# A nanobody against a SnoaL-like protein

One phenylalanine on a helix of the target meets all three CDR loops of the starting binder. The target is a SnoaL-like domain-containing protein from Pseudonocardiaceae, and the binder is a nanobody (VHH) of 113 residues. All structures and binding outcomes here are computed, with no experiment behind them.

Target sequence: MTATPETWIGRYYELCGAKDIDRAMEFWAPEGVLRFANFDPLVGRELIHSTLSELVNSWVKETHTLLNLWELTGGLVAFEMDVAFDRHDGQHVSVPGAAVCRVDGERFLEQRIYVDMAPVFAATAGV

Starting nanobody: DVQLQASGGGSVQAGGSLRLSCVASQNLSKGYFLGWYRQVPGSQRERVALIFARLTEYAGSVEGRFTISRDNAKNSIYLQMNNLKPEDSAVYYCRAQFYNAYWGQGTQVTVSS

Computed backbone of the complex, before any changes:
Amino acid sequence: MTATPETWIGRYYELCGAKDIDRAMEFWAPEGVLRFANFDPLVGRELIHSTLSELVNSWVKETHTLLNLWELTGGLVAFEMDVAFDRHDGQHVSVPGAAVCRVDGERFLEQRIYVDMAPVFAATAGV
Amino acid sequence: DVQLQASGGGSVQAGGSLRLSCVASQNLSKGYFLGWYRQVPGSQRERVALIFARLTEYAGSVEGRFTISRDNAKNSIYLQMNNLKPEDSAVYYCRAQFYNAYWGQGTQVTVSS
Repeated sequence: MTATPETWIGRYYELCGAKDIDRAMEFWAPEGVLRFANFDPLVGRELIHSTLSELVNSWVKETHTLLNLWELTGGLVAFEMDVAFDRHDGQHVSVPGAAVCRVDGERFLEQRIYVDMAPVFAATAGV
Repeated sequence: DVQLQASGGGSVQAGGSLRLSCVASQNLSKGYFLGWYRQVPGSQRERVALIFARLTEYAGSVEGRFTISRDNAKNSIYLQMNNLKPEDSAVYYCRAQFYNAYWGQGTQVTVSS
């Protein structure tokens, strides 16, 4: 039985926020494609795994809040989220994001994330 | 502070290849935005390639010809430049950013027609 997209995608992001990337990969097809911001696509679950495992160390904590989610025809799912970051320098930053995904069962075939990460890495004022 | 040392520039004829290297004074594995920029006299620095973890991005003018990579064990990032054109002539700078940005001193690339 397949959980609703809101439920299983929410669980995926909870695992990412907990930095449990090993378990988060269970939500990816083996040939899945992650398109993050303006970067070239990451093709294949193995590359996504190693990339996200490194990426989550860029901050102390991240928290995803899933706002709106729309199921579309053809296995398409779109959603909005807020992502809050606790930085290593003690600052807290939130940025809005959106994603368009192609899914099959409880797995991403593709996930395209629209987000501007510049505020997350902005220099600390006065330092 | 991060110190960056760029090398590998030189003179080459159009169509040739060069590989730039940039060695950092410390480990770059924790989410640094790493990149190569270039500058011709009188112009602003132009971002050529960016790598963040294993995510990459290229300027349109170099896509398909240049490849950025990194080696965490050597604290290094690289730019493989193939099929070089005279318009690629510039001083190339490596950059590392983790909140603050740090720049290498630059290495000259000269491509003759």

Numbering is sequential along each chain and follows no antibody scheme. At the start, the binder's CDR2 covers target Phe36, Phe39, Leu42 and Leu55, while CDR3 lies against the target loop from Arg87 to Asp89. Each variant is made from the parent, the best design so far, and compared with it.

## Aromatic contacts of CDR2 and CDR3

The predicted effect of F52W on binding is favorable. In CDR2, Phe52 rests against target Phe39, Leu55 and Phe121. Tryptophan keeps these partners, reaches target Phe36 and Trp59, and hydrogen bonds to target Ser58, whose backbone also gains a bond from binder Tyr99. The larger ring probably fills this aromatic pocket more completely. This variant becomes the parent.

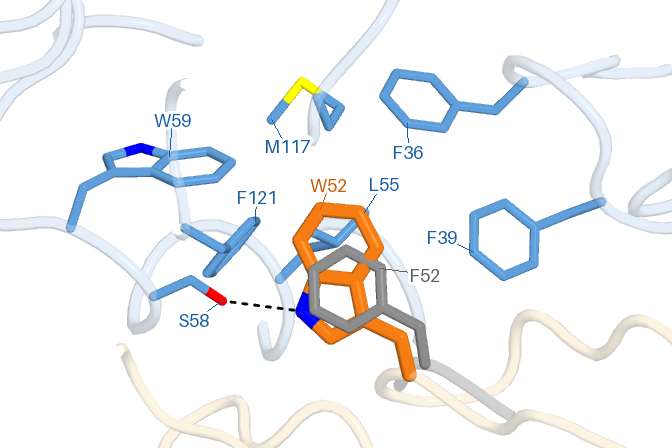
F52W, with the old side chain in gray, the new one in orange, and target residues including Phe36, Phe39, Ser58 and Trp59 in blue. Throughout, dashed lines are the polar contacts of just the one model drawn; the text counts only contacts that most of the models share.

Adding Y99W should make binding much weaker. In CDR3, Tyr99 lies against target Arg87, His88, Asp89 and Phe121 and hydrogen bonds to the backbones of target Ser58 and His88. Tryptophan keeps the packing but loses both bonds, suggesting that a bigger ring cannot replace tyrosine's polar contacts.

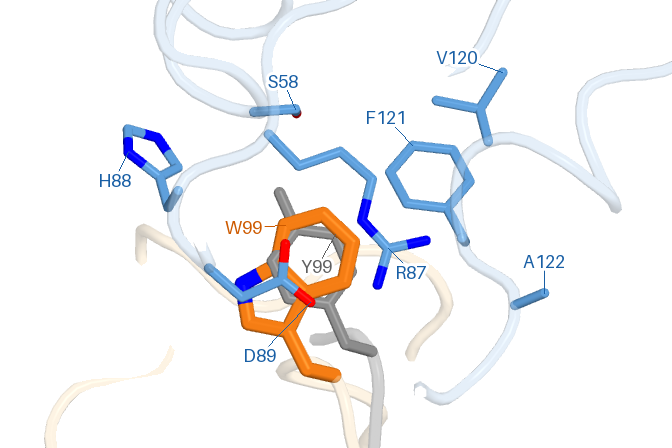
Y99W beside target Ser58, Arg87, His88, Asp89 and Phe121.

The E57Y variant is expected to keep roughly the parent's affinity. Glutamate and tyrosine at this CDR2 position both touch target Asn38 and Phe39, so the ring finds no new partner. The parent retains Glu57.

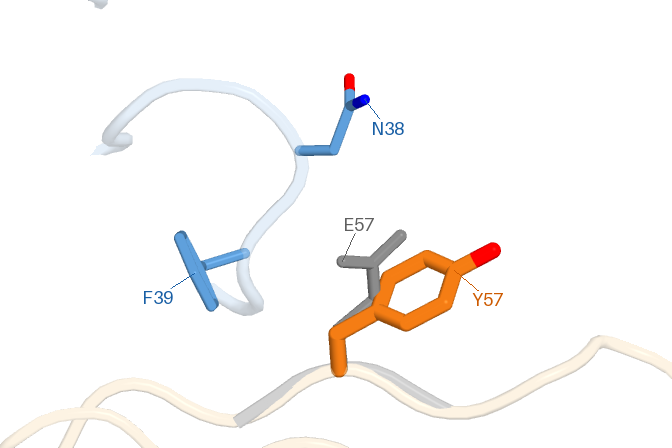
E57Y next to target Asn38 and Phe39.

## CDR1 and the CDR2 patch

Against the target, the K30S variant is predicted to outperform the parent. Lys30 in CDR1 only grazes target Asn57 and Ser58, whereas serine touches target Glu54 and hydrogen bonds to its backbone. The salt bridge to Glu54 passes from binder Arg70 to binder Arg54, and the bonds to target Ser58 are lost. A short side chain may sit more easily against this helix. Ser30 is carried forward.

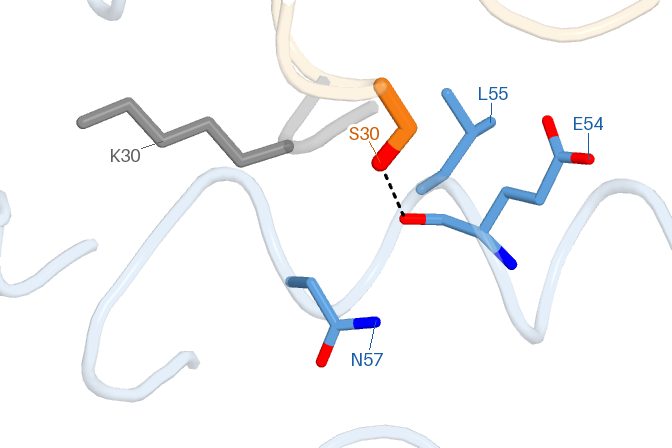
K30S near target Glu54, Leu55 and Asn57.

The computed effect of S30H/F33I/L55R/T56N is strongly unfavorable. No reliable pose emerges, so the new contacts are unknown. In the parent, Ser30 bonds to target Glu54, Phe33 touches target Phe121, and Thr56 bonds to target Asp40. Binder Leu55 sits among target Phe36, Phe39, Leu42 and Thr51. Arginine plausibly suits that greasy patch poorly, but any of the four changes could contribute.

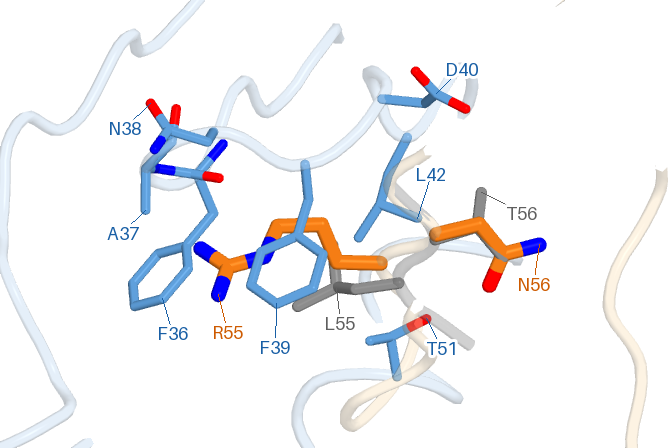
L55R and T56N laid onto the parent's pose, with target Phe36, Phe39, Asp40 and Leu42.

Introducing S30K/W52V/L55M/E57I should weaken binding greatly. The variant cannot be placed on the target with confidence. It restores the earlier lysine, shrinks the side chain that fills the aromatic pocket, and alters two more neighbors of target Phe39. Losing the tryptophan is a likely cause, though this variant does not isolate it.

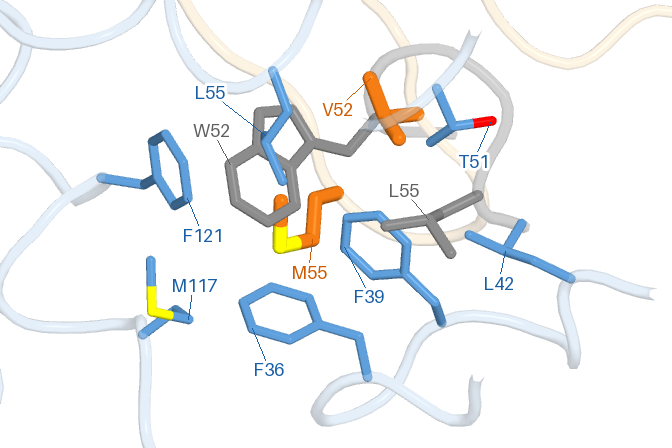
W52V and L55M among target Phe36, Phe39, Leu42, Met117 and Phe121.

## CDR3 beside target Phe121

The Q97V variant is predicted to lose affinity. Gln97 in CDR3 only brushes target Phe121, and valine makes no consistent contact. Elsewhere, hydrogen bonds to target Ser58 and Ala123 appear, while some packing on target Leu47 and Ser58 goes. These mixed shifts do not explain the loss, and Gln97 stays.

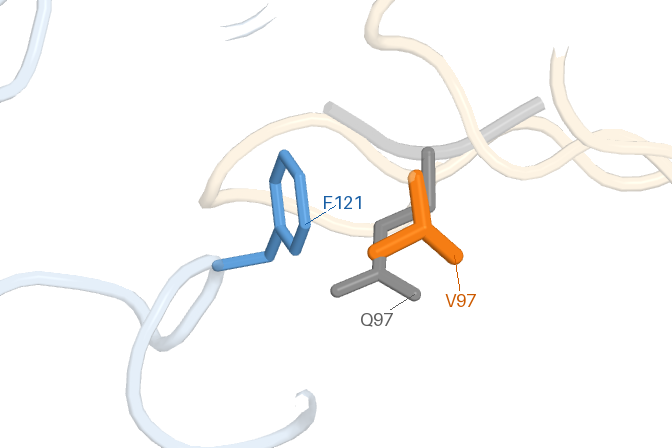
Q97V beside target Phe121.

In the model, F98R performs on par with the parent. Phe98 in CDR3 touches target Ser58 and Phe121, whereas arginine leans on target His88. Binder Ser30 and Arg54 lose their bonds to target Glu54, but binder Arg70 regains its salt bridge there and Trp52 its bond to target Ser58. The gains and losses appear to cancel, and the parent is unchanged.

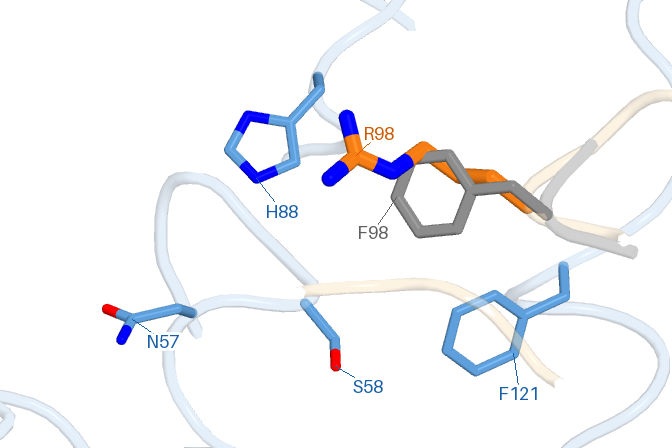
F98R with target Asn57, Ser58, His88 and Phe121.

## The hydrophobic patch and the His88 loop

For W52I, the predicted effect on binding is highly unfavorable. Binder Trp52 contacts target Phe36, Phe39, Leu55, Trp59, Met117 and Phe121, and with isoleucine no dependable pose remains. Hydrophobicity alone seems insufficient here: the pocket probably needs a broad, flat ring, which also fits the preference for tryptophan over phenylalanine.

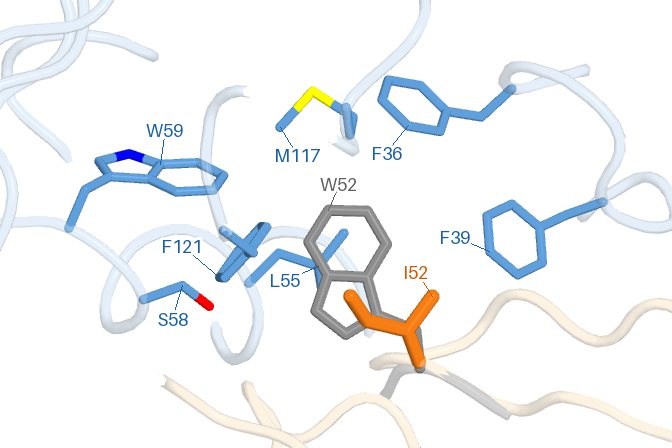
W52I laid onto the parent's pose, amid target Phe36, Phe39, Trp59, Met117 and Phe121.

With Y99L, binding should be far weaker. Leucine touches target His88 and Asp89 and makes a backbone bond with target Thr124. It lacks tyrosine's packing on target Arg87 and Phe121 and its hydrogen bond to the His88 backbone. Tryptophan also loses that bond, which points to a role for the tyrosine hydroxyl.

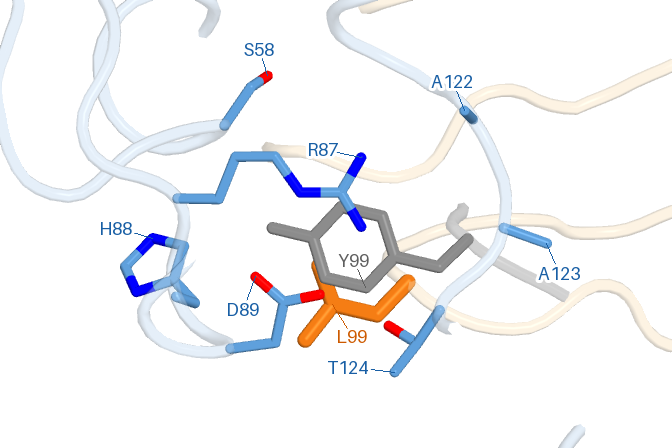
Y99L near target Arg87, His88, Asp89 and Thr124.

The S30N/G31P/R54I/L55F variant is expected to lose much of its affinity. Its placement on the target is uncertain. The changes remove binder Arg54, which bonds to target Ser50 and Glu54, and enlarge binder Leu55 within the hydrophobic patch. They also replace Ser30 and put a rigid proline beside it in CDR1. Their individual effects cannot be separated.

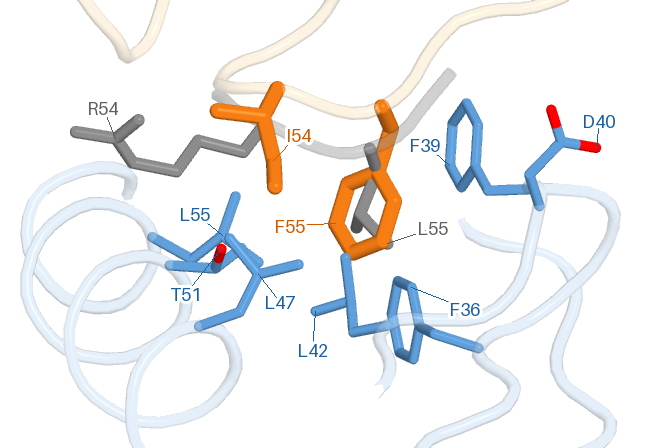
L55F and R54I with target Phe36, Phe39, Leu42, Leu47 and Thr51.

Against the target, L55E is predicted to perform far worse than the parent. Binder Leu55 nestles against target Phe36, Phe39, Leu42 and Thr51, while the glutamate variant has no convincing pose. Burying a carboxylate among these mostly nonpolar side chains would strip it of water without offering an opposite charge, which probably accounts for the loss.

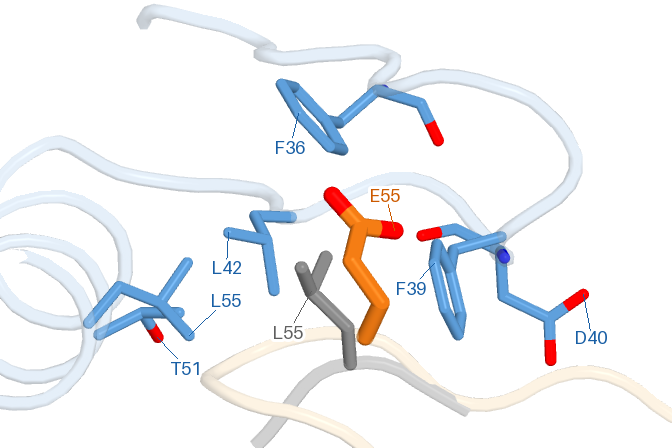
L55E laid onto the parent's pose, by target Phe36, Phe39, Asp40 and Leu42.

The modelled effect of L50I/T56D/Q97N/Y99F is severely unfavorable, and the complex is too uncertain to show new contacts. In the parent, Leu50 touches target Phe39 and Gln97 skims target Phe121. Among the new residues, Asp56 would bring a negative charge beside target Asp40, and Phe99 has no hydroxyl to offer the backbone of target His88. Either could hurt, but neither is tested alone.

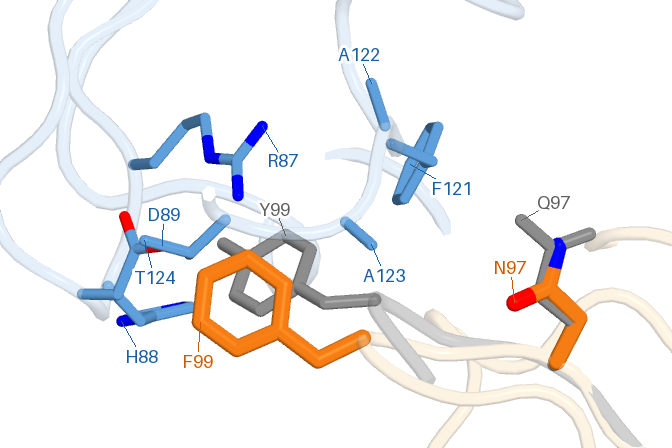
Y99F and Q97N laid onto the parent's pose, with target Arg87, His88, Asp89 and Phe121.

Adding Y99E should make binding weaker. Of tyrosine's partners, glutamate keeps only target Asp89, giving up Arg87, Phe121 and the bond to the His88 backbone. New polar contacts elsewhere, to target Ser58 and Glu54, may soften the loss. Similar ones appear with leucine, however, so the contacts do not clearly explain why glutamate costs less.

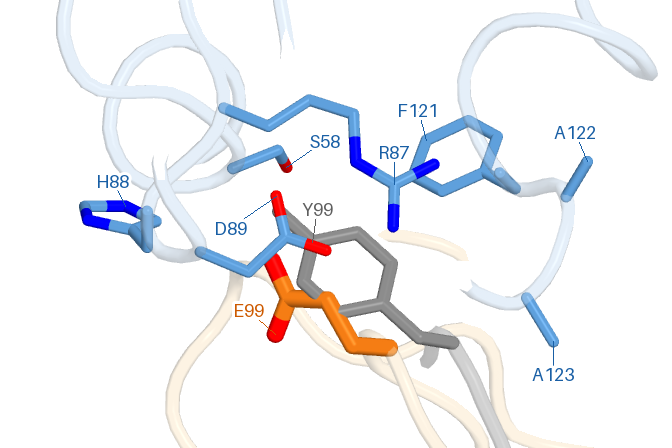
Y99E beside target Arg87, His88, Asp89 and Phe121.

The F98L variant is predicted to have about the parent's affinity. Leucine keeps the contact with target Phe121 and drops the one with Ser58, while binder Ser30, Gly31 and Trp52 gain hydrogen bonds to target Asn57 or Ser58. Together with F98R, this suggests that position 98 does not need a ring. The change is not kept.

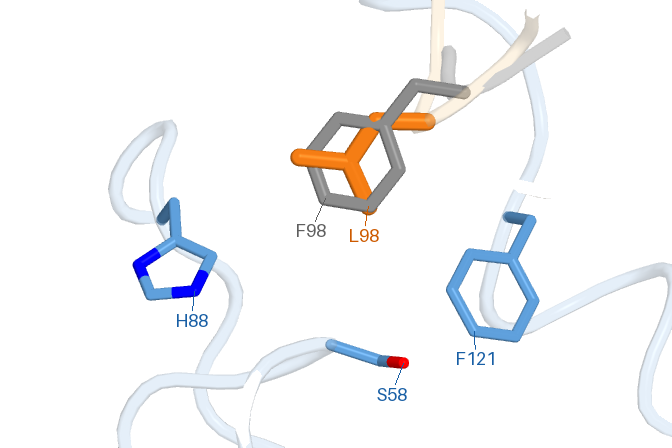
F98L near target Ser58, His88 and Phe121.

In the prediction, L55Y performs much worse than the parent. Leucine's fit against target Phe36, Phe39, Leu42 and Thr51 gives way to an uncertain pose. Tyrosine is bulkier and has a polar tip. Taken with the glutamate result, this suggests a preference for a nonpolar side chain of moderate size.

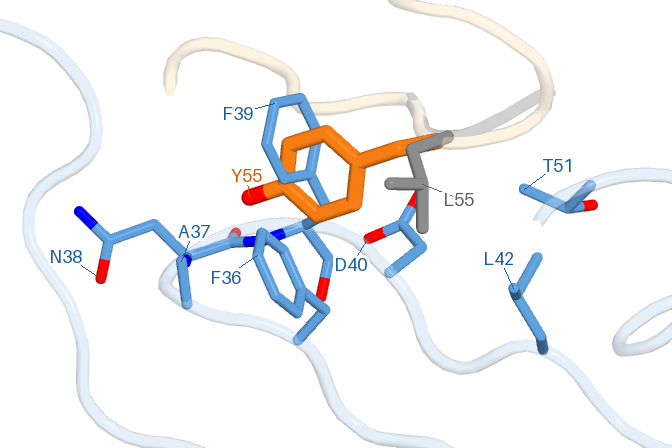
L55Y laid onto the parent's pose, among target Phe36, Phe39, Leu42 and Thr51.

## The rim of the site

The predicted effect of F33L/R54G/Y58R/F98R is favorable. In CDR2, Tyr58 hardly reaches target Asp40, whereas Arg58 forms a salt bridge with it, and binder Glu63 no longer sits close to that like charge. Gly54 gives up arginine's bonds to target Ser50 and Glu54. Leu33 keeps the contact with target Phe121, and Arg98 turns to target His88. Binder Trp52 regains its bond to target Ser58, while Ser30 loses its bond to target Glu54.

The new salt bridge is a plausible contributor, but no single change can be credited. Only F98R is also tested alone, with little predicted effect. All four are carried forward.

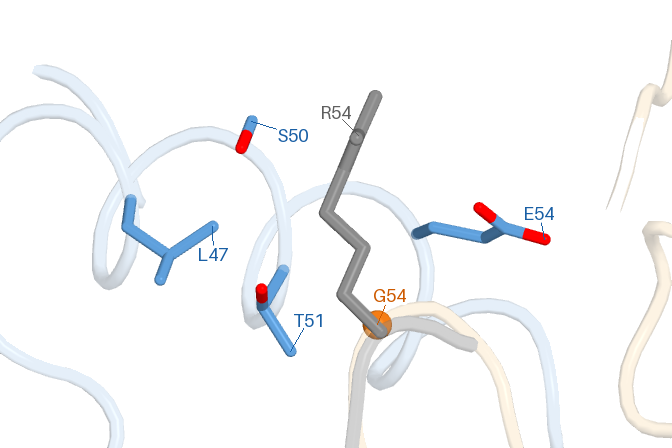
R54G beside target Leu47, Ser50, Thr51 and Glu54.

## The whole interface

This last variant is the best overall and differs from the start by K30S/F33L/F52W/R54G/Y58R/F98R. Its interface is modelled with confidence, and its predicted binding is far better than that of the starting nanobody.

Final nanobody: DVQLQASGGGSVQAGGSLRLSCVASQNLSSGYLLGWYRQVPGSQRERVALIWAGLTERAGSVEGRFTISRDNAKNSIYLQMNNLKPEDSAVYYCRAQRYNAYWGQGTQVTVSS

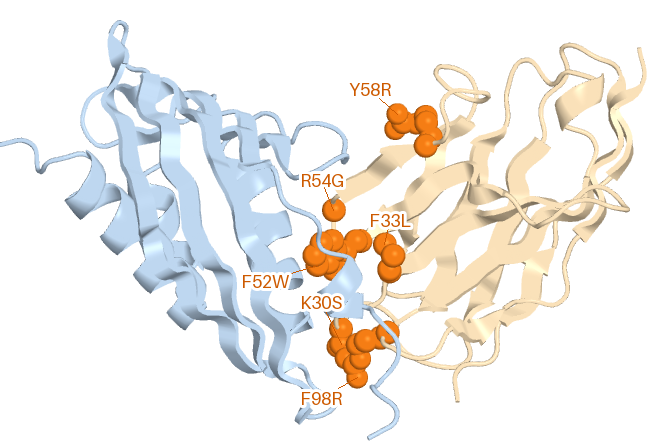
The final complex, with the target in pale blue, the binder in pale orange and the side chains that differ from the start as orange spheres.

The predictions favor a binder built around three positions. Position 52 does best with tryptophan, whose large ring spans the pocket lined by target Phe36, Phe39, Trp59, Met117 and Phe121. Position 55 favors leucine against target Phe36, Phe39 and Leu42. Position 99 favors tyrosine, which both packs along the target's Arg87 to Asp89 loop and hydrogen bonds to its backbone.

Around this core, the favored design meets the target's acidic residues with complementary partners: binder Thr56 and Arg58 at target Asp40, and framework Arg70 at target Glu54. On the binder, serine is preferred to lysine at position 30 and glutamine to valine at 97, while positions 57 and 98 tolerate the single changes tried.

The changes to avoid, according to the predictions, are a smaller aliphatic residue at binder position 52, a charged or aromatic one at 55, and any at 99 that gives up the bond to the backbone of target His88.